Engineer: The target is the lineage-specific thermal regulator protein from Clostridia.

Target sequence: MVNILTSKDSFKFRIVELILLAMLKNEDKYGYQISQEVSDLSNGYLCLKEGSMYPVLYKLMEKGYIKSRTEKIGEKRTRVYYHLEDSGREYLKETKSNYINNVKIICKIAEISKDELFSSET

Starting antibody Fv, with heavy (HC) and light (LC) chains each numbered sequentially: VH: DVKLQESGGGSVKLGGSLKLSCVVSGFTFSDYWMSWVRQTPEKRLELVAVINPDGSGTYYPDNVKGRFTISRDNAENTLYLQMSSLKSEDTALYYCARNIDDDPLLDYWGQGTSVTVSS VL: DIQLTQSPASLAVSLGQRATISCRASQSLSEDRSLYIHWYQHKPGQPPKLLIKYVMFLESGVPARFSGSGSGTDFTLNIHPVEEEDTATYYCQHAYGNRATFGGGTKLEIK

The predicted pose of the binder on its target:
């Protein structure tokens, strides 16, 4: 008998984690850029606030999945860019797999059919 | 460029009232949470009020609740702090500041306006 | 509410050396709230300036010689190498859920 209901991880944390890893997959990006691109890709539906994004970035950097660098832009301004490390690329595969499994489980529990999930109707 | 400019400070007697203003420019004011922060003569910083973008939600710490009222006029790009029943501990330099989001993490501050409460 | 105690209250550091400023919370912040620690620089005659957000993330335009770290109850701002323009008072802050608490400040002087 295993008590699987005692997970400490927030569902929201895992969603933000997947998004951040995916946004850094092909290109280094700075914080505002990530937030803006998520908004653009979701047609404004998703708003990735700093208070949701930076704690997750911190955890990913702490584990060595992401690192940062500071670049000078023009006058006396700087930007902090984030880079997905090779270990972070492997973790992205794991995170994506876990998300897919969670979606399947939720759809089974909520009796959401494949047709409902992929319907173009609201 | 983001700019915040406070005004309305001055000297006032114990129990008196004073209304501070902060005119902003360089950003879409109606999209942002805003805060008032004060610096005491001892150089301590204290959050005194927070307001949400449309003005419908406010927060105050206990030591000013019921005496201070934060408000905003989004059409005039102006933030206000109405202070009443003023006490000597309210003597401070009052800053207008912009929140990055609903937490009072403050990325832009004004120059401050001085309030002195005297007996 | 959480109280933040900064130490030292003041320090003097030679050019090019390291300045280390501590911020301690009165009680351990929960894992999900301990990352909402921020640092501000306040120079006389200027408004306060955000330096570091969420423990370790530099605000845009802040030099890389500034860094932050910490967890639980203990948080640190480091400046290395210290330059003359760094003369200021530094404040830590915890900001969560419409509430904020500031540390008492640390005055840094360059010898």
């Amino acid at each position: 008998m295993v008590n699987i209901l005692t997970s400490k991880d927030s569902f929201k944390f895992r969603i933000v984690e997947l998004i951040l890893l995916a946004m850094l997959k092909n290109e280094d990006k700075y914080g505002y850029q990530i937030s803006q691109e998520v908004s653009d890709l979701s047609n404004g539906y998703l708003c990735l606030k700093e208070g949701s994004m930076y704690p997750v970035l911190y955890k990913l950097m702490e584990k060595g999945y992401i690192k940062s660098r500071t670049e000078k832009i023009g006058e006396k301004r700087t930007r902090v860019y984030y880079h997905l490390e090779d270990s972070g690329r492997e973790y992205l595969k794991e995170t994506k797999s876990n998300y897919i499994n969670n979606v399947k489980i939720i759809c089974k529990i909520a009796e959401i059919s494949k047709d409902e999930l992929f319907s173009s109707e609201t | 460029d983001v700019k915040l400019q406070e005004s309305g400070g001055g000297s006032v007697k114990l129990g008196g009232s004073l209304k501070l203003s902060c005119v902003v420019s360089g950003f879409t004011f109606s999209d942002y949470w805003m805060s008032w922060v004060r610096q005491t003569p001892e150089k301590r910083l204290e959050l005194v009020a927070v307001i949400n973008p449309d003005g419908s939600g406010t927060y105050y710490p206990d030591n000013v609740k019921g005496r201070f009222t934060i408000s905003r006029d989004n059409a005039e790009n102006t933030l206000y702090l109405q202070m009443s029943s003023l006490k000597s501990e309210d003597t401070a330099l009052y800053y207008c500041a912009r929140n990055i989001d609903d937490d009072p993490l403050l990325d832009y501050w004004g120059q401050g306006t001085s309030v002195t409460v005297s007996s | 509410d959480i109280q933040l105690t900064q130490s030292p209250a003041s320090l003097a550091v030679s050019l090019g050396q390291r300045a280390t400023i501590s911020c301690r919370a009165s009680q351990s912040l929960s894992e999900d709230r301990s990352l909402y620690i921020h640092w501000y620089q306040h120079k006389p005659g200027q408004p306060p300036k955000l330096l570091i957000k969420y423990v370790m993330f530099l605000e845009s335009g802040v030099p890389a010689r500034f860094s932050g770290s910490g967890s639980g109850t203990d948080f640190t701002l480091n400046i290395h190498p210290v330059e003359e323009e760094d003369t200021a008072t530094y404040y830590c802050q915890h900001a969560y859920g419409n509430r904020a608490t500031f540390g008492g400040g640390t005055k840094l002087e360059i010898k």

Analyst: None of these binders has been made or tested; all structures and outcomes are predictions.

Engineer: Is binding preserved, improved, or reduced following LC E31G and F57L?

Analyst: Greatly reduced, by prediction. In the starting design, LC Glu31 forms a salt bridge with target Lys59, and LC Phe57 in CDR-L2 rests against target Tyr54, Leu57, Tyr58, Met61 and Tyr82. The mutant has no reliable pose, and either change could be responsible. The starting design remains the parent.

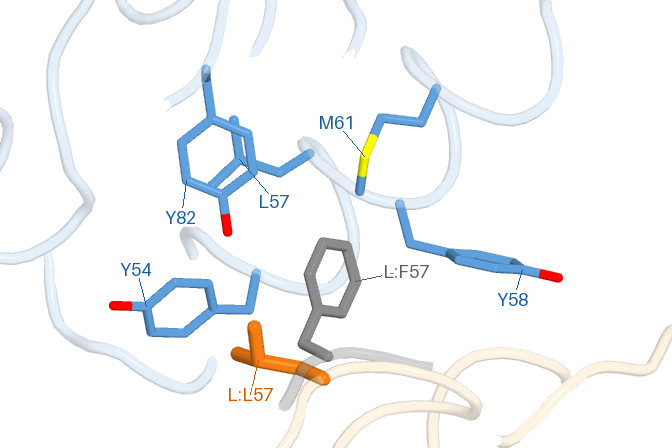
LC F57L by target Tyr54, Tyr58 and Met61, with the old side chain gray, the new one orange and target residues blue. Here and below, any dashes link polar atoms that lie close in one sampled model; the text counts only contacts that most of the models share.

Engineer: Evaluate how HC I100V with LC Y54D affects this binder.

Analyst: It probably falls far below the parent, which stays. HC Ile100 touches target Glu50, while LC Tyr54 covers target Glu50, Gly51, Tyr54 and Pro55. No dependable pose emerges afterwards. Replacing a ring with an acid near target Glu50 is plausibly costly, though the mutations are not separated.

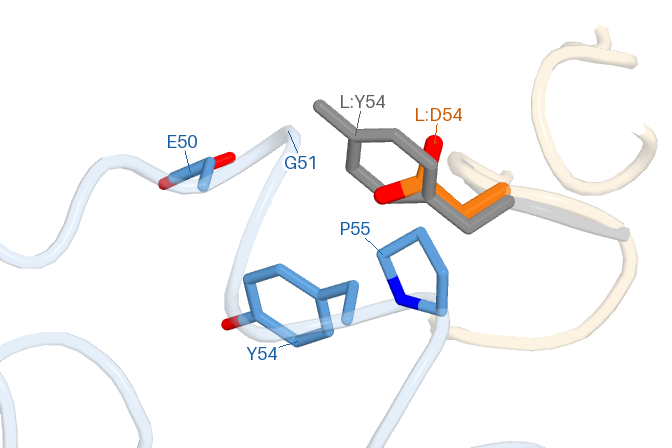
LC Y54D laid onto the parent's pose, with target Glu50, Gly51, Tyr54 and Pro55.

Engineer: How would you characterise the impact of HC D101E with LC L35G on the bound state?

Analyst: The modelled bound state is stabilised, and this design becomes the parent. HC residue 101 in CDR-H3 goes from hydrogen bonding with the target Gly51 backbone to resting against that residue. Glycine gives up the contacts of LC Leu35 with target Pro55, Tyr58 and Lys59. The pose shifts: LC Glu31 loses its salt bridge, LC Asp32 gains one with target Arg14, and the LC Leu29 backbone bonds to target Lys59. The benefit may come from this reseating.

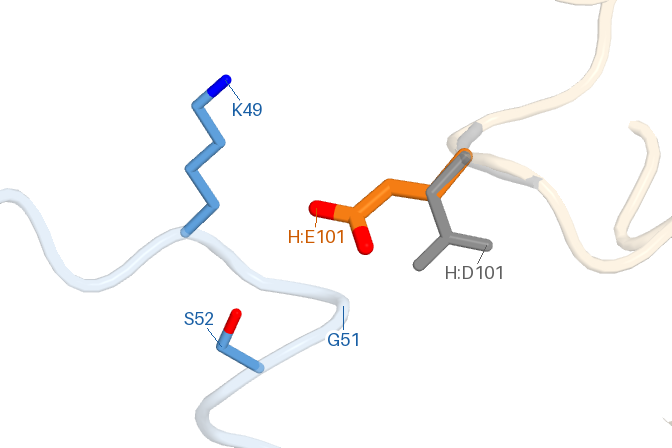
HC D101E, with the old binder laid onto the new pose, near target Lys49, Gly51 and Ser52.

Engineer: True or false: with LC D32Y, the design no longer binds as well as the parent.

Analyst: True, it is predicted to bind less well, so the parent stays. LC Asp32 in CDR-L1 pairs with target Arg14, despite the like charge of target Asp9 nearby. Tyrosine instead leans on target Phe13, which apparently does not repay the lost salt bridge in this design.

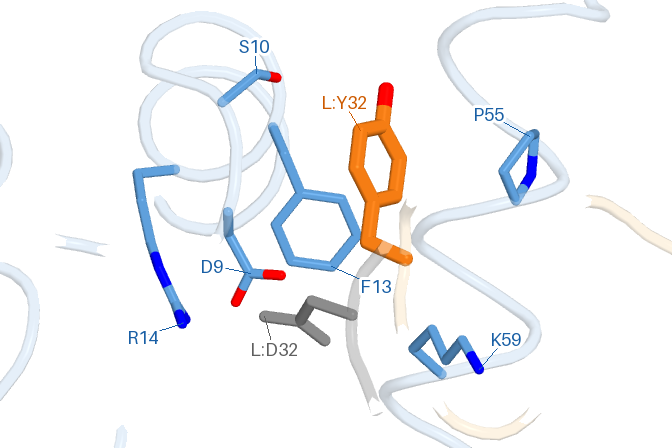
LC D32Y near target Asp9, Phe13 and Arg14.

Engineer: Do HC D31S and LC M56P give the target a stronger partner?

Analyst: No, a much weaker one is predicted, and both are dropped. HC Asp31 has no stable target contact, whereas LC Met56 lies against target Tyr58 and Met61. The mutant cannot be placed reliably. Proline might remove that packing and distort CDR-L2, but its effect is not isolated.

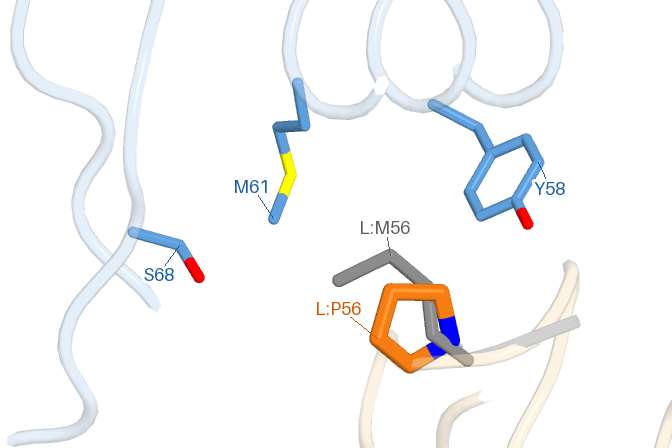
LC M56P near target Tyr58 and Met61.

Engineer: Do LC R33G and F57L hurt binding?

Analyst: Yes, predicted binding suffers badly, and neither is kept. In the parent, LC Arg33 touches target Lys8 and bonds to its backbone, while LC Phe57 meets target Tyr54 and Tyr58. Both side chains shrink, but without a trustworthy pose the loss cannot be apportioned.

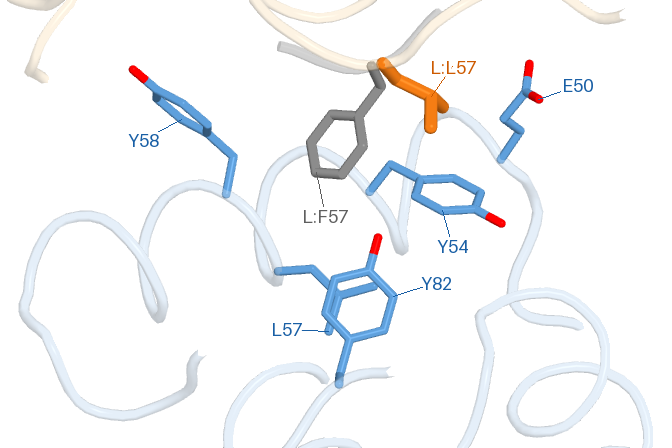
LC F57L near target Tyr54, Leu57 and Tyr58.

Engineer: Is binding preserved, improved, or reduced following LC D32Y and F57L?

Analyst: Sharply reduced in the prediction, so the parent stands. LC D32Y alone is a smaller setback and still yields a pose, whereas this pair yields no credible one. That implicates LC F57L, perhaps because leucine cannot match a flat ring against target Tyr54 and Tyr58.

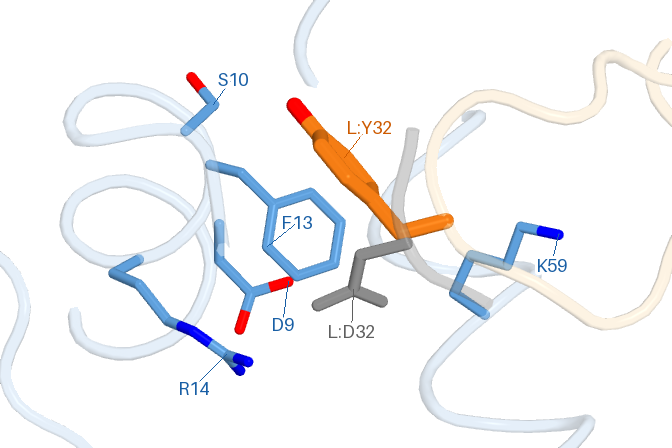
LC D32Y beside target Asp9, Ser10, Phe13 and Arg14.

Engineer: Evaluate LC S30R with F57M against the parent.

Analyst: It probably underperforms by a wide margin, and is discarded. The parent's LC Ser30 backbone bonds to target Lys59, and LC Phe57 meets the two target tyrosines. The new pose is unresolved. Flexible methionine may be another poor substitute for the ring, or arginine may sit badly near the lysine's positive charge.

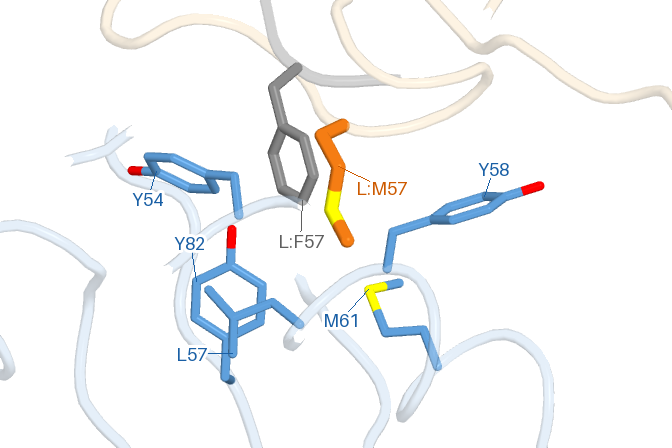
LC F57M near target Tyr54, Tyr58, Met61 and Tyr82.

Engineer: What is the impact of LC Y54W on the bound state?

Analyst: It is predicted to be stabilised, making this the new parent. Tryptophan keeps the tyrosine's contacts with target Gly51, Tyr54 and Pro55 and also reaches target Glu50. The larger ring likely covers this helical surface better, although LC Lys53 loses contact with target Tyr54.

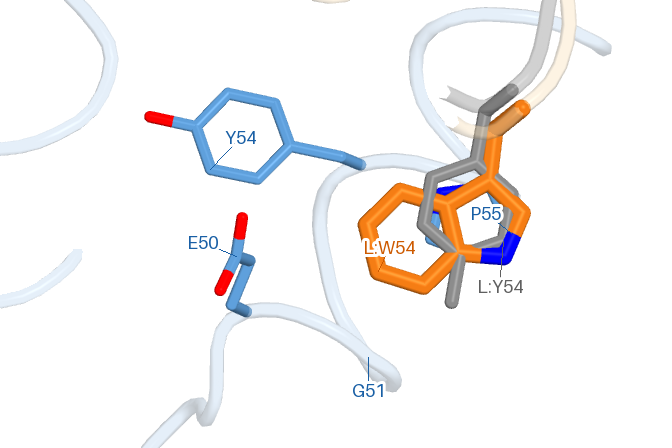
LC Y54W beside target Glu50, Gly51, Tyr54 and Pro55.

Engineer: True or false: with LC Y36F, the design no longer binds as well as the parent.

Analyst: True, weaker binding is expected, so tyrosine stays. Either ring touches target Pro55, Tyr58 and Lys59, so these contacts do not explain the drop. HC Glu101 loses a hydrogen bond to the target Gly51 backbone, suggesting that removing the hydroxyl acts indirectly.

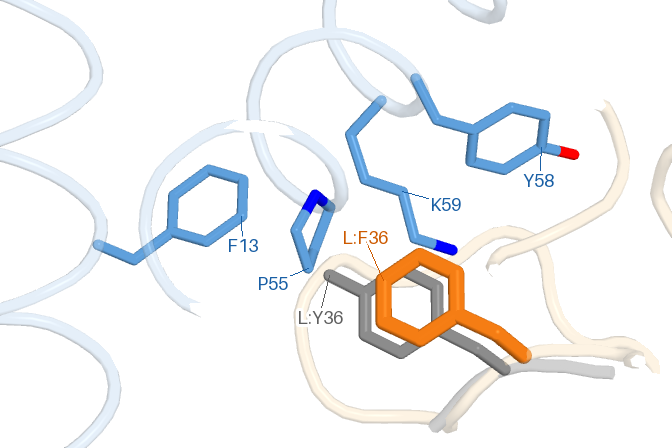
LC Y36F near target Pro55, Tyr58 and Lys59.

Engineer: Do LC L29D and D32Y give the target a stronger partner?

Analyst: Yes, a stronger one is predicted, and it becomes the parent. LC residue 29 loses its backbone bond to target Lys59. LC Tyr32 spreads over target Asp9, Ser10 and Phe13, while LC Glu31 takes over the salt bridge with target Arg14. That handover may explain why tyrosine fits here but not earlier, though both LC Asp29 and LC Trp54 are new since then.

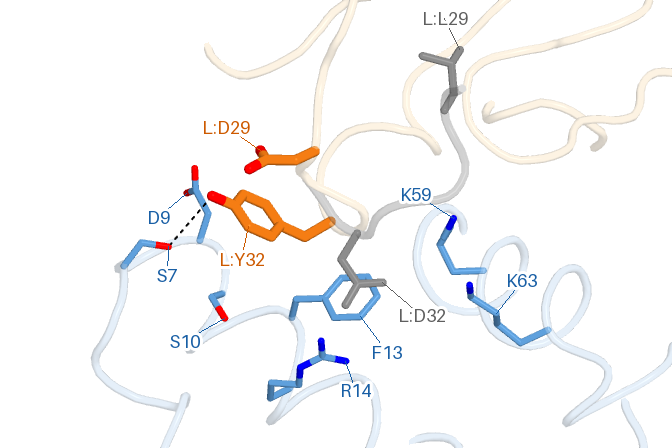
LC D32Y and L29D with target Asp9, Ser10, Phe13, Arg14 and Lys59.

Engineer: Do LC M56I and F57Y hurt binding?

Analyst: Yes, they lower computed binding and are not kept. LC Ile56 retains target Tyr58 but loses target Met61. LC Tyr57 still touches target Tyr54 and bonds to its backbone, but leaves target Met61 and Tyr82. The added hydrogen bond seems a poor trade for that hydrophobic coverage.

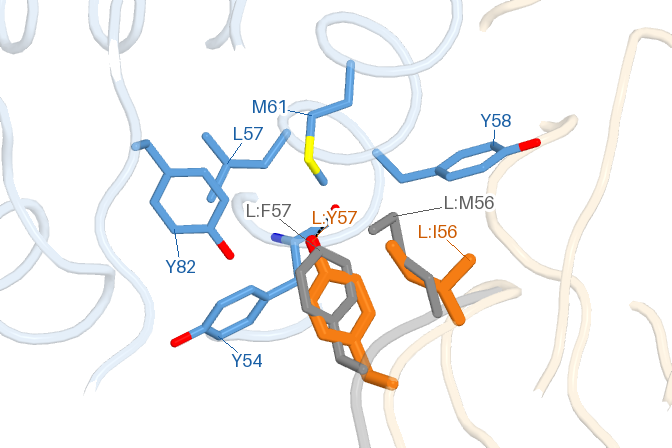
LC F57Y and M56I near target Tyr54, Tyr58, Met61 and Tyr82.

Engineer: Is binding preserved, improved, or reduced following LC R33G and G35N?

Analyst: Predicted binding is greatly reduced, leaving the parent unchanged. LC Gly35 only grazes target Pro55 and Tyr58; asparagine packs against both and bonds to the proline's backbone. However, target Asp9 loses its salt bridge with LC Arg33 and its hydrogen bond with LC Tyr96. New salt bridges, from HC Asp102 and Asp103 to target Lys8 and from LC Lys53 to target Glu50, apparently cannot compensate.

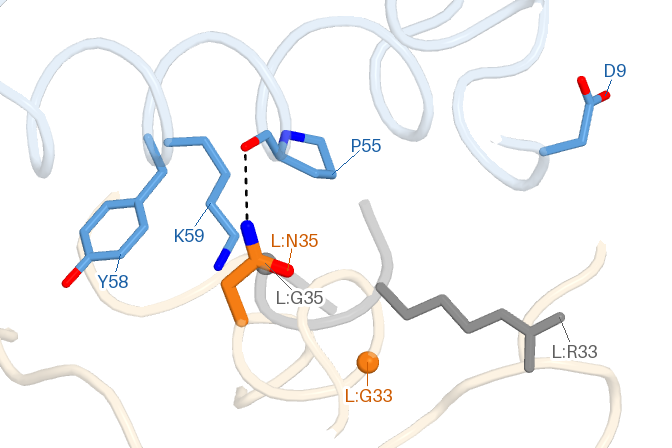
LC G35N and R33G near target Asp9, Pro55 and Tyr58.

Engineer: Evaluate how HC E101M with LC S34G affects this binder.

Analyst: It probably performs far worse, so the parent stays. HC Glu101 bonds to the backbones of target Glu50 and Gly51, whereas methionine merely brushes the glycine. LC Gly34 loses the serine's hydrogen bond to target Lys59. The same new salt bridges appear, but target Asp9 again loses LC Arg33 and Tyr96. The lost polar contacts together may account for the decline.

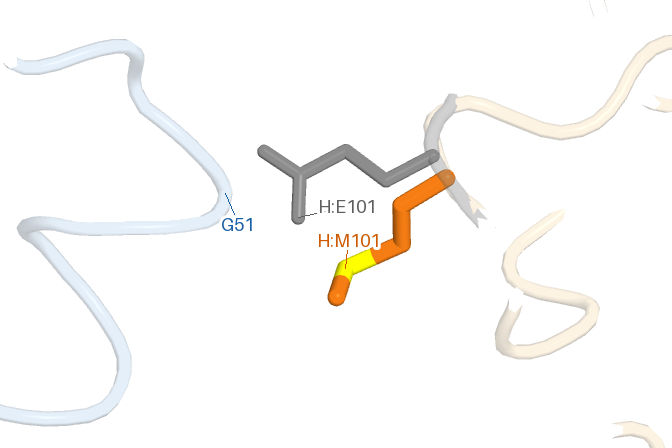
HC E101M, with the old binder laid onto the new pose, beside target Gly51.

Engineer: How would you characterise the impact of LC W54Y and M56Y on the bound state?

Analyst: The computed bound state is strongly destabilised, and neither is kept. Returning to LC Tyr54 gives up contact with target Glu50, while LC Tyr56 meets target Tyr58 and Met61 as methionine does. Those alternative salt bridges recur, LC Arg33 loses target Asp9, and LC Tyr36 loses its bond to the target Gly51 backbone. Undoing the tryptophan likely contributes, and the bulkier LC Tyr56 may too.

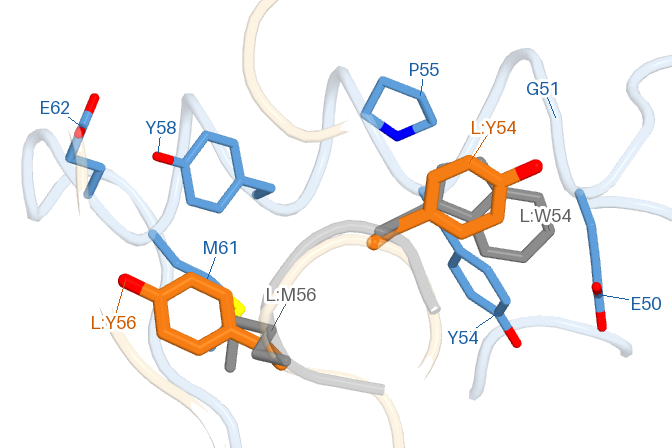
LC W54Y and M56Y near target Glu50, Tyr54, Tyr58 and Met61.

Engineer: Which design is best overall?

Analyst: The one carrying HC D101E with LC L29D, D32Y, L35G and Y54W. It is predicted to bind far better than the starting design, with a confidently modelled interface.

Its sequence: VH: DVKLQESGGGSVKLGGSLKLSCVVSGFTFSDYWMSWVRQTPEKRLELVAVINPDGSGTYYPDNVKGRFTISRDNAENTLYLQMSSLKSEDTALYYCARNIEDDPLLDYWGQGTSVTVSS VL: DIQLTQSPASLAVSLGQRATISCRASQSDSEYRSGYIHWYQHKPGQPPKLLIKWVMFLESGVPARFSGSGSGTDFTLNIHPVEEEDTATYYCQHAYGNRATFGGGTKLEIK

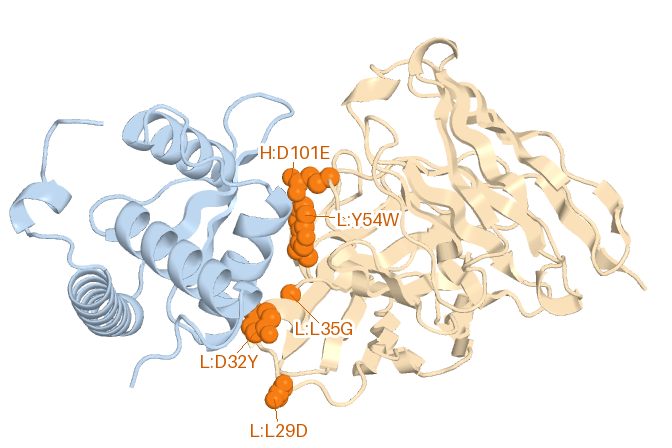
The whole final complex, with the target pale blue, the binder pale orange and side chains that differ from the start as orange spheres.

Engineer: What does this target want from a binder?

Analyst: The predictions favor an interface carried mostly by CDR-L1 and CDR-L2. The helical face from target Glu50 to Met61 suits broad hydrophobic side chains: LC Trp54, Met56 and Phe57, alongside LC Tyr36 with its hydroxyl. The patch around target Phe13 suits LC Tyr32 when flanked by complementary charges, LC Glu31 for target Arg14 and LC Arg33 for target Asp9. HC Glu101 and LC Ser34 supply hydrogen bonds, and LC residue 35 is favored small.

The predictions disfavor smaller side chains at LC 54 or 57, proline at LC 56, and stripping those polar contacts, even when salt bridges form elsewhere. Much of this rests on paired mutations, so the firmest individual preferences are LC Trp54, Tyr36 and Phe57.